# Side-chain swaps in a minibinder for a DUF4328 protein

The target is a DUF4328 domain-containing protein from Streptomycetaceae.

Target sequence: MCGKAASPGGLARWTCGMLACFALVTVATEVAGWHRYQVLLALALKRSDEGEALVRADMWFGNLTGWWQATFLATMLLFILWLDSMRSLADTVWPQGQRRHRAWVLFGWLVPLGQLFIPKMFINDLWAAAQPAMRRRRGNPLLTIWWLTVLAAGAWATDGYSALKQAATAGEARQALRHVMLSDGLRIGAAALTIAVVWRLSGLLHHAKDSEASADAHSS

Starting binder: MKEKRDSIKANNDVVYETFKGFAHFALDEYFKNHPDLSDDHKEDPRAFAELLIALLQYLLAQLL

Predicted structure:
Amino acid sequence: MCGKAASPGGLARWTCGMLACFALVTVATEVAGWHRYQVLLALALKRSDEGEALVRADMWFGNLTGWWQATFLATMLLFILWLDSMRSLADTVWPQGQRRHRAWVLFGWLVPLGQLFIPKMFINDLWAAAQPAMRRRRGNPLLTIWWLTVLAAGAWATDGYSALKQAATAGEARQALRHVMLSDGLRIGAAALTIAVVWRLSGLLHHAKDSEASADAHSS
Amino acid sequence: MKEKRDSIKANNDVVYETFKGFAHFALDEYFKNHPDLSDDHKEDPRAFAELLIALLQYLLAQLL
């Protein structure tokens, strides 16, 4: 009985759409931050005395940062829900291959050292369930590249924002900005890879479930 | 200057409340479509939603 449409196609589309939105907001935030930096530099070099330009740049950056946080939270929410829906599908197709309790959808992100490995291993199990029964493999280069990009983006973000807040000289500020821009670039890349993972895995798991449904109907 | 900072804060508060509304709507829709979770934890659906929102805020704070 799945009349409530554990129809993860819709959830996958919402998740991909929010990921695209997150990437666009990240690009906008990076542009606004670069603009703000240029205004600060012009003021420091006395090439401009327009304090109003700095105020406008600060307001744009602050407002975009707020939207960035909201889109990040919405994206993470939808991804976790999508991941749980994929586990629900995987449980109907290949429950024996799901080595971790369903609760790890949520708790995999909480355990400090485990958060480096458990979400990837969880998704590997889902990927294997999506494969034909004779060719079940728990990994794919896409998933590996995706996860490494996610980890790299997270590690760089923590470093860059802390350095930017503590910068006291122009040199320190420029180095911190480079770290932040690199982390934002990695986030955009991670978002694109996450879209690919969501779309590909959703399609494969729905196909696998549909194949099981057809087989069950013939057996009855 | 304080007025401008207060304006940015007020906008961010509105944006965050919008996210919370979206989160509750999305979770309500998800639980409707997954009765196994709703039936097993029907005393916990709103508590689970608040836990998930708190987790997401914690993850965001780690990035900032």

All structures and binding effects described here are computed predictions, not measurements.

## Round 1: F19R

What does F19R, in the binder's first helix, do? It is expected to reduce affinity sharply, so the starting design remains the current lead. F19 rests against target L73 and A74, whereas the arginine variant cannot be placed reliably on the target. This nonpolar patch probably suits an aromatic ring and offers nothing to offset burying a charge.

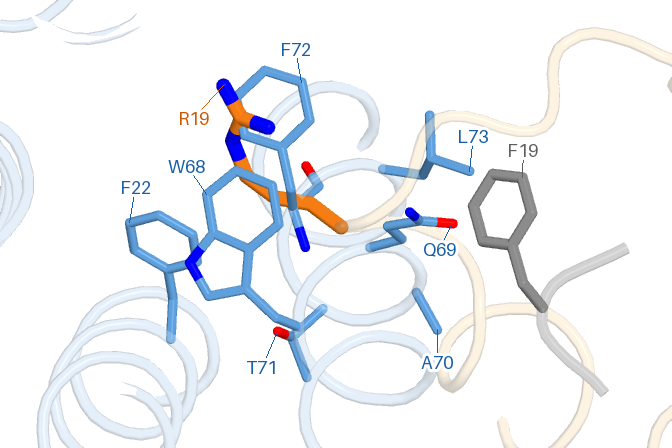
F19R laid onto the earlier pose, with the old side chain gray, the new one orange, and target residues, including A70 and L73, blue. Here and below, any dashes link polar atoms that lie close in one sampled model; the text goes by what most predictions agree on, which may be fewer bonds.

## Round 2: N12H

How does N12H, also in the first helix, fare? Predicted affinity hardly moves, and the swap is dropped. N12 only grazes target G62, N63 and G66. Histidine lies against G66 and hydrogen-bonds to the backbone of G62 and G66, while binder F22 reaches target M18. However, binder N11 loses its hydrogen bond to target N63, which may cancel those gains.

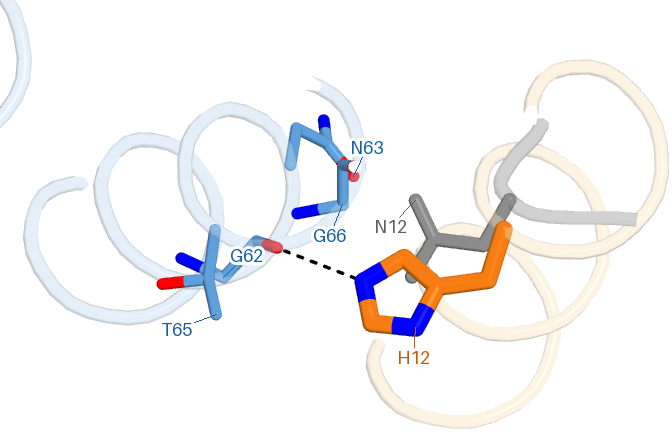
N12H beside target G62, N63, T65 and G66.

## Round 3: L51M

What follows from L51M in the binder's second helix? The calculation favors it, and this variant becomes the current lead. Neither leucine nor the more flexible methionine keeps a consistent hold on the target in this comparison, so the contacts do not explain the gain.

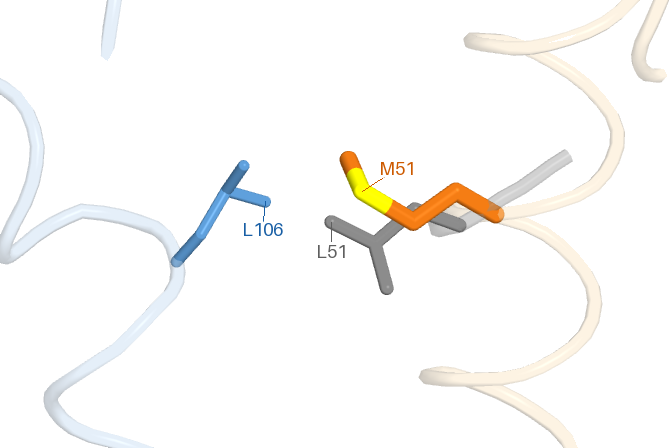
L51M shown with target L106.

## Round 4: I8L

Does moving a side-chain branch with I8L, in the first helix, matter? The swap is disfavored by the calculation, and I8 stays. Isoleucine touches target M59 and G62, but leucine keeps only G62. Packing also disappears between binder K4 and target V55, and between binder N11 and target N63. As the residues are equal in size, leucine's shape seems to fit this pose less well.

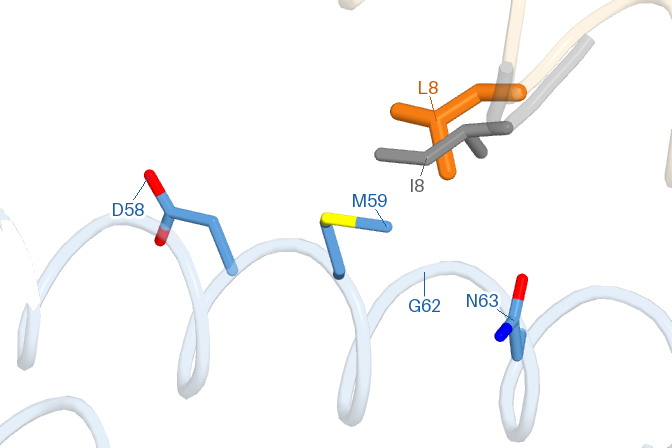
I8L near target D58, M59, G62 and N63.

## Round 5: Y58V

What is the effect of Y58V in the second helix? It is expected to reduce affinity and is set aside. Tyrosine leans on target L110, while valine appears too short to reach it. Binder K4 and N11 also lose their packing against target M59 and N63, respectively, so the cost may not be purely local.

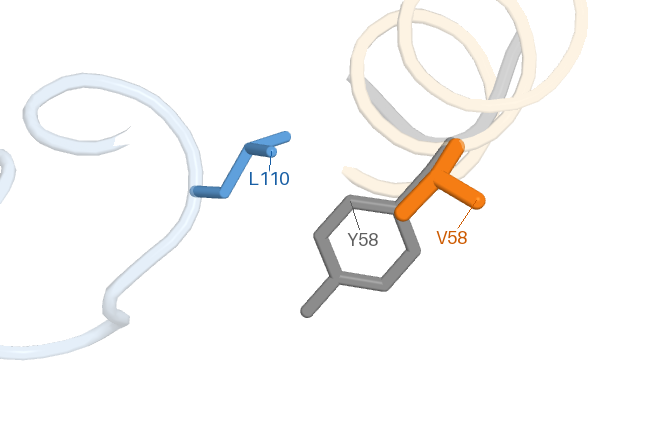
Y58V shown with target L110.

## Round 6: N12Q

How does N12Q compare with the current lead? The calculation disfavors it, so N12 remains. The light contact with target G62, N63 and G66 shrinks to G62 alone, and binder I8 and N11 stop packing against target G62 and N63, respectively. Like histidine, glutamine seems to disturb its neighbor N11, but it brings no backbone hydrogen bonds in return.

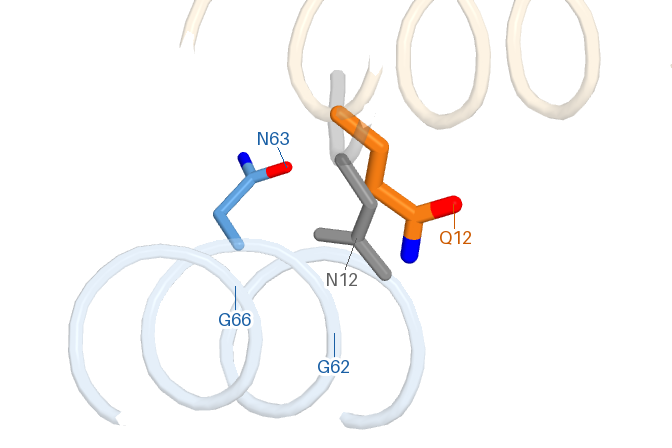
N12Q beside target G62, N63 and G66.

## Round 7: D44G

What happens with D44G, early in the second helix? This swap is expected to enhance affinity greatly, and it joins L51M in the current lead. Aspartate has no lasting target contact, and glycine merely brushes target L106, but the whole binder shifts.

Binder S7 now meets target M59, while binder I8 gives up its packing against target M59 and G62. Binder N11 trades its earlier hydrogen bond with target N63 for bonds to the N63 backbone and to target W67. Removing a charge or freeing the backbone may allow this new seating, which is the likely source of the gain.

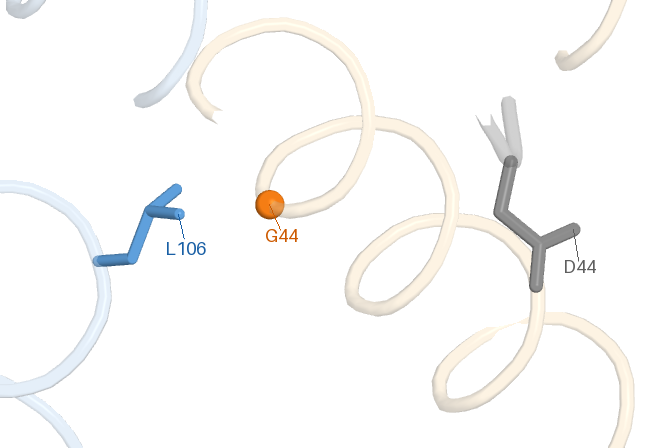
D44G near target L106, with the old binder laid onto the new pose.

## Round 8: P45I

What does P45I do at the next position? It is favored by the calculation and is carried forward. Proline skims target L81 and L106, whereas isoleucine settles against L106. Binder Y30 gains packing with target L11 and a hydrogen bond to the backbone of target S85, although binder F25 lets go of target W14, and binder H34 of S85. The closer nonpolar fit and the Y30 contacts plausibly outweigh these losses.

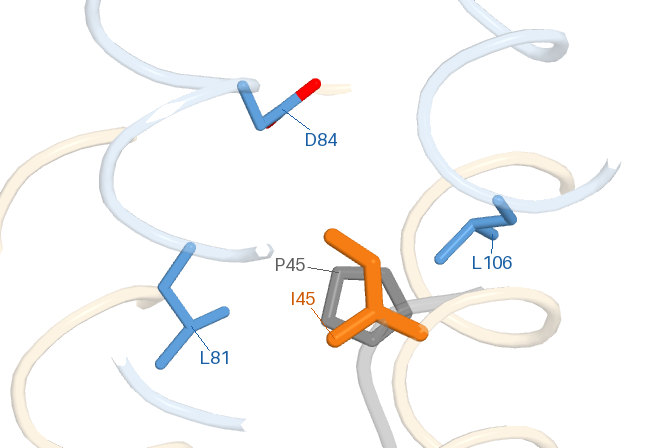
P45I with target L81, D84 and L106.

## Round 9: I8T

How does the first helix respond to I8T? Expected affinity is about the same, and the current lead stands. In the shifted pose, I8 only brushes target M59, G62, N63 and Y161. Threonine grazes just N63, and the backbone of binder L63 loses a hydrogen bond to target Y161. Position 8 apparently now contributes little, so a small polar residue is tolerated.

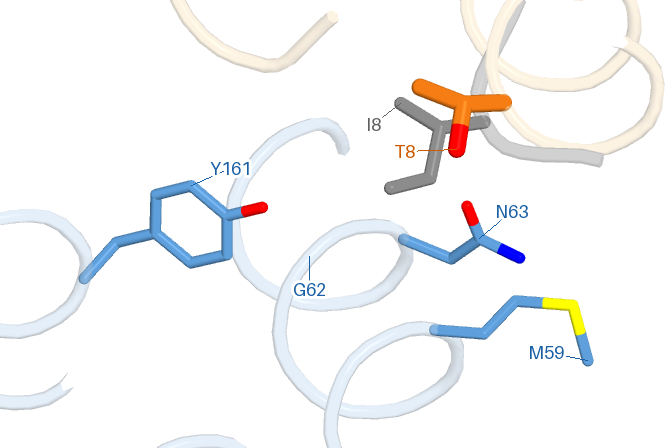
I8T near target M59, G62, N63 and Y161.

## Round 10: I8Q

And what of the longer polar side chain of I8Q? The calculation shows no clear preference, so I8 is retained. Where isoleucine makes glancing contact, glutamine presses against target G62 and hydrogen-bonds to its backbone. Meanwhile, binder K4 exchanges its salt bridge with target D58 for a hydrogen bond to target Y161. These changes may simply balance.

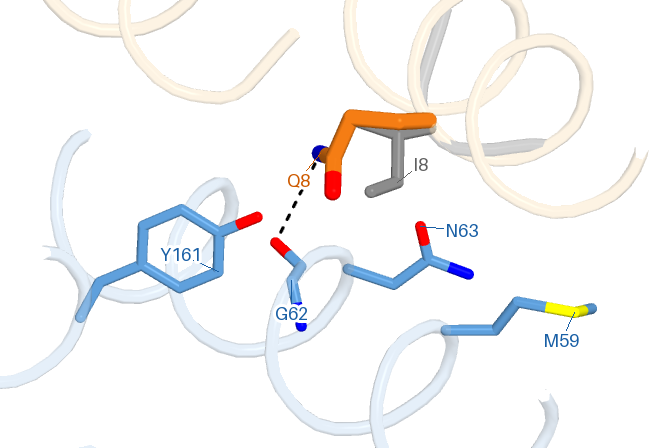
I8Q with target M59, G62, N63 and Y161.

## Round 11: K4Y

What comes of K4Y, near the start of the first helix? It leaves predicted affinity essentially unchanged and is not kept. Both side chains lie against target D58 and M59. Lysine forms a salt bridge with D58 but sits near the like charge of target K165. Tyrosine instead hydrogen-bonds to target Y161, and binder I8 gains packing with target N63. Giving up attraction and repulsion together may be a roughly even trade.

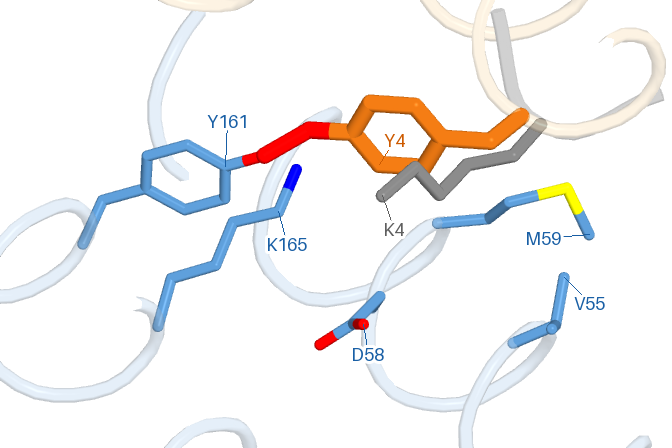
K4Y among target D58, M59, Y161 and K165.

## Round 12: A26V

Does A26V, later in the first helix, make a difference? It is neither favored nor disfavored by the calculation, and A26 stays. Alanine lightly touches target L77, L78 and L81, while valine sits firmly against L78. These leucines seem to leave room for extra bulk without rewarding it.

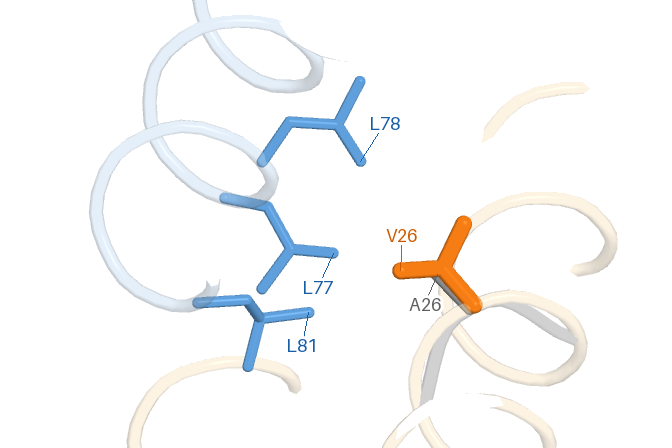
A26V beside target L77, L78 and L81.

## Round 13: R5H

How does R5H in the first helix fare? No real change in affinity is expected, so the current lead carries on. Neither arginine nor histidine makes persistent contact with the target, which probably explains the indifference.

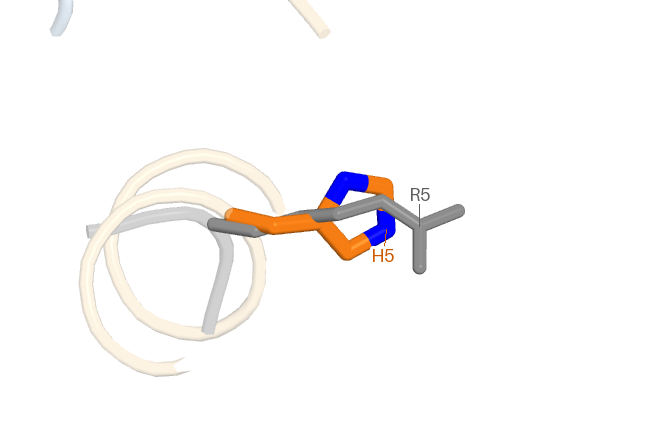
R5H, with no target residue close enough to be drawn.

## Round 14: A49F

What results from A49F in the second helix? Computed affinity stays about level, and the swap is left out. Alanine scarcely reaches target L77, whereas phenylalanine rests on target L77 and L81, and binder F19 also gains contact with L77. The contacts do not explain why this added packing brings no benefit.

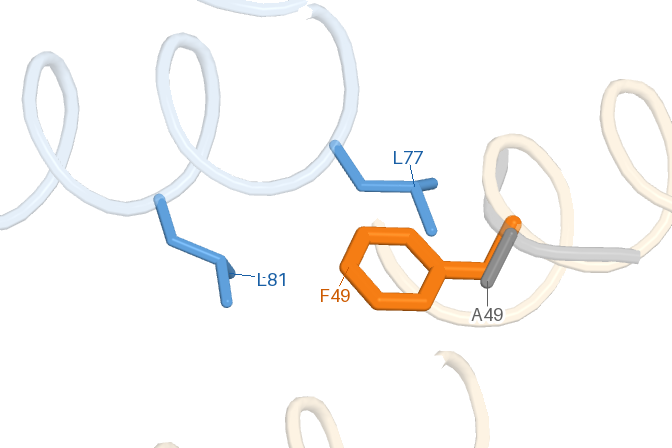
A49F next to target L77 and L81.

## Round 15: L27V

What does L27V in the first helix change? The calculation rates it about equal to the current lead, which keeps L27. Leucine packs against target L77, while the shorter valine only skims target L77 and L81. Close packing from this position appears dispensable.

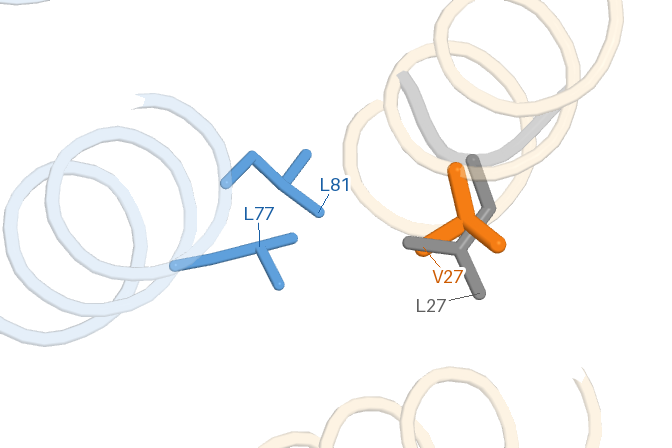
L27V shown with target L77 and L81.

## What the predictions favor

The best design carries L51M, D44G and P45I, and the calculation strongly favors it over the start, with a confidently modelled interface.

Final binder: MKEKRDSIKANNDVVYETFKGFAHFALDEYFKNHPDLSDDHKEGIRAFAEMLIALLQYLLAQLL

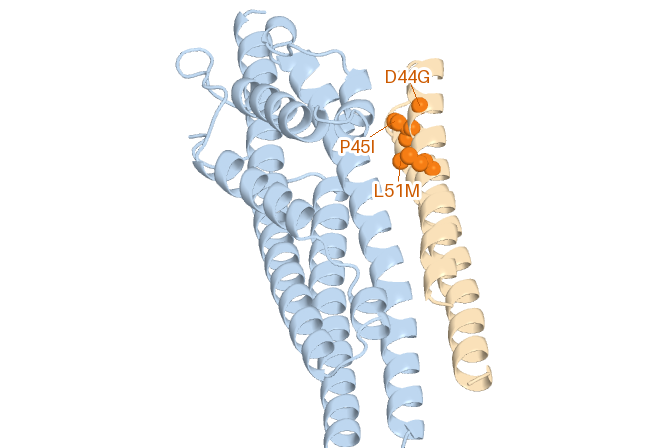
The whole final complex, with the target pale blue, the binder pale orange, and side chains that differ from the start as orange spheres.

The predictions favor a broad nonpolar face against the target's helices. Binder F19 covers target A70, L73 and A74, and binder F22, F48, L52, L55 and L56, none of them varied here, extend that surface. Polar contacts, also untested by swaps, flank it: binder S7 and N11 hydrogen-bond to target N63, N11 also to target W67, and binder Y30 and H41 to target D84.

In the binder's second helix, the calculation prefers glycine at 44, isoleucine at 45 against target L106, and methionine at 51, which touches target L110 in the final model. It also prefers keeping the aromatic F19 and Y58. Binder positions 4, 5, 8, 26, 27 and 49 tolerate the swaps tried in the final pose, but added contacts there bring no predicted gain.

The swap most clearly to avoid is arginine at 19. Valine at 58, glutamine at 12 and leucine at 8 are also expected to reduce affinity, at least in the earlier pose where they are tested.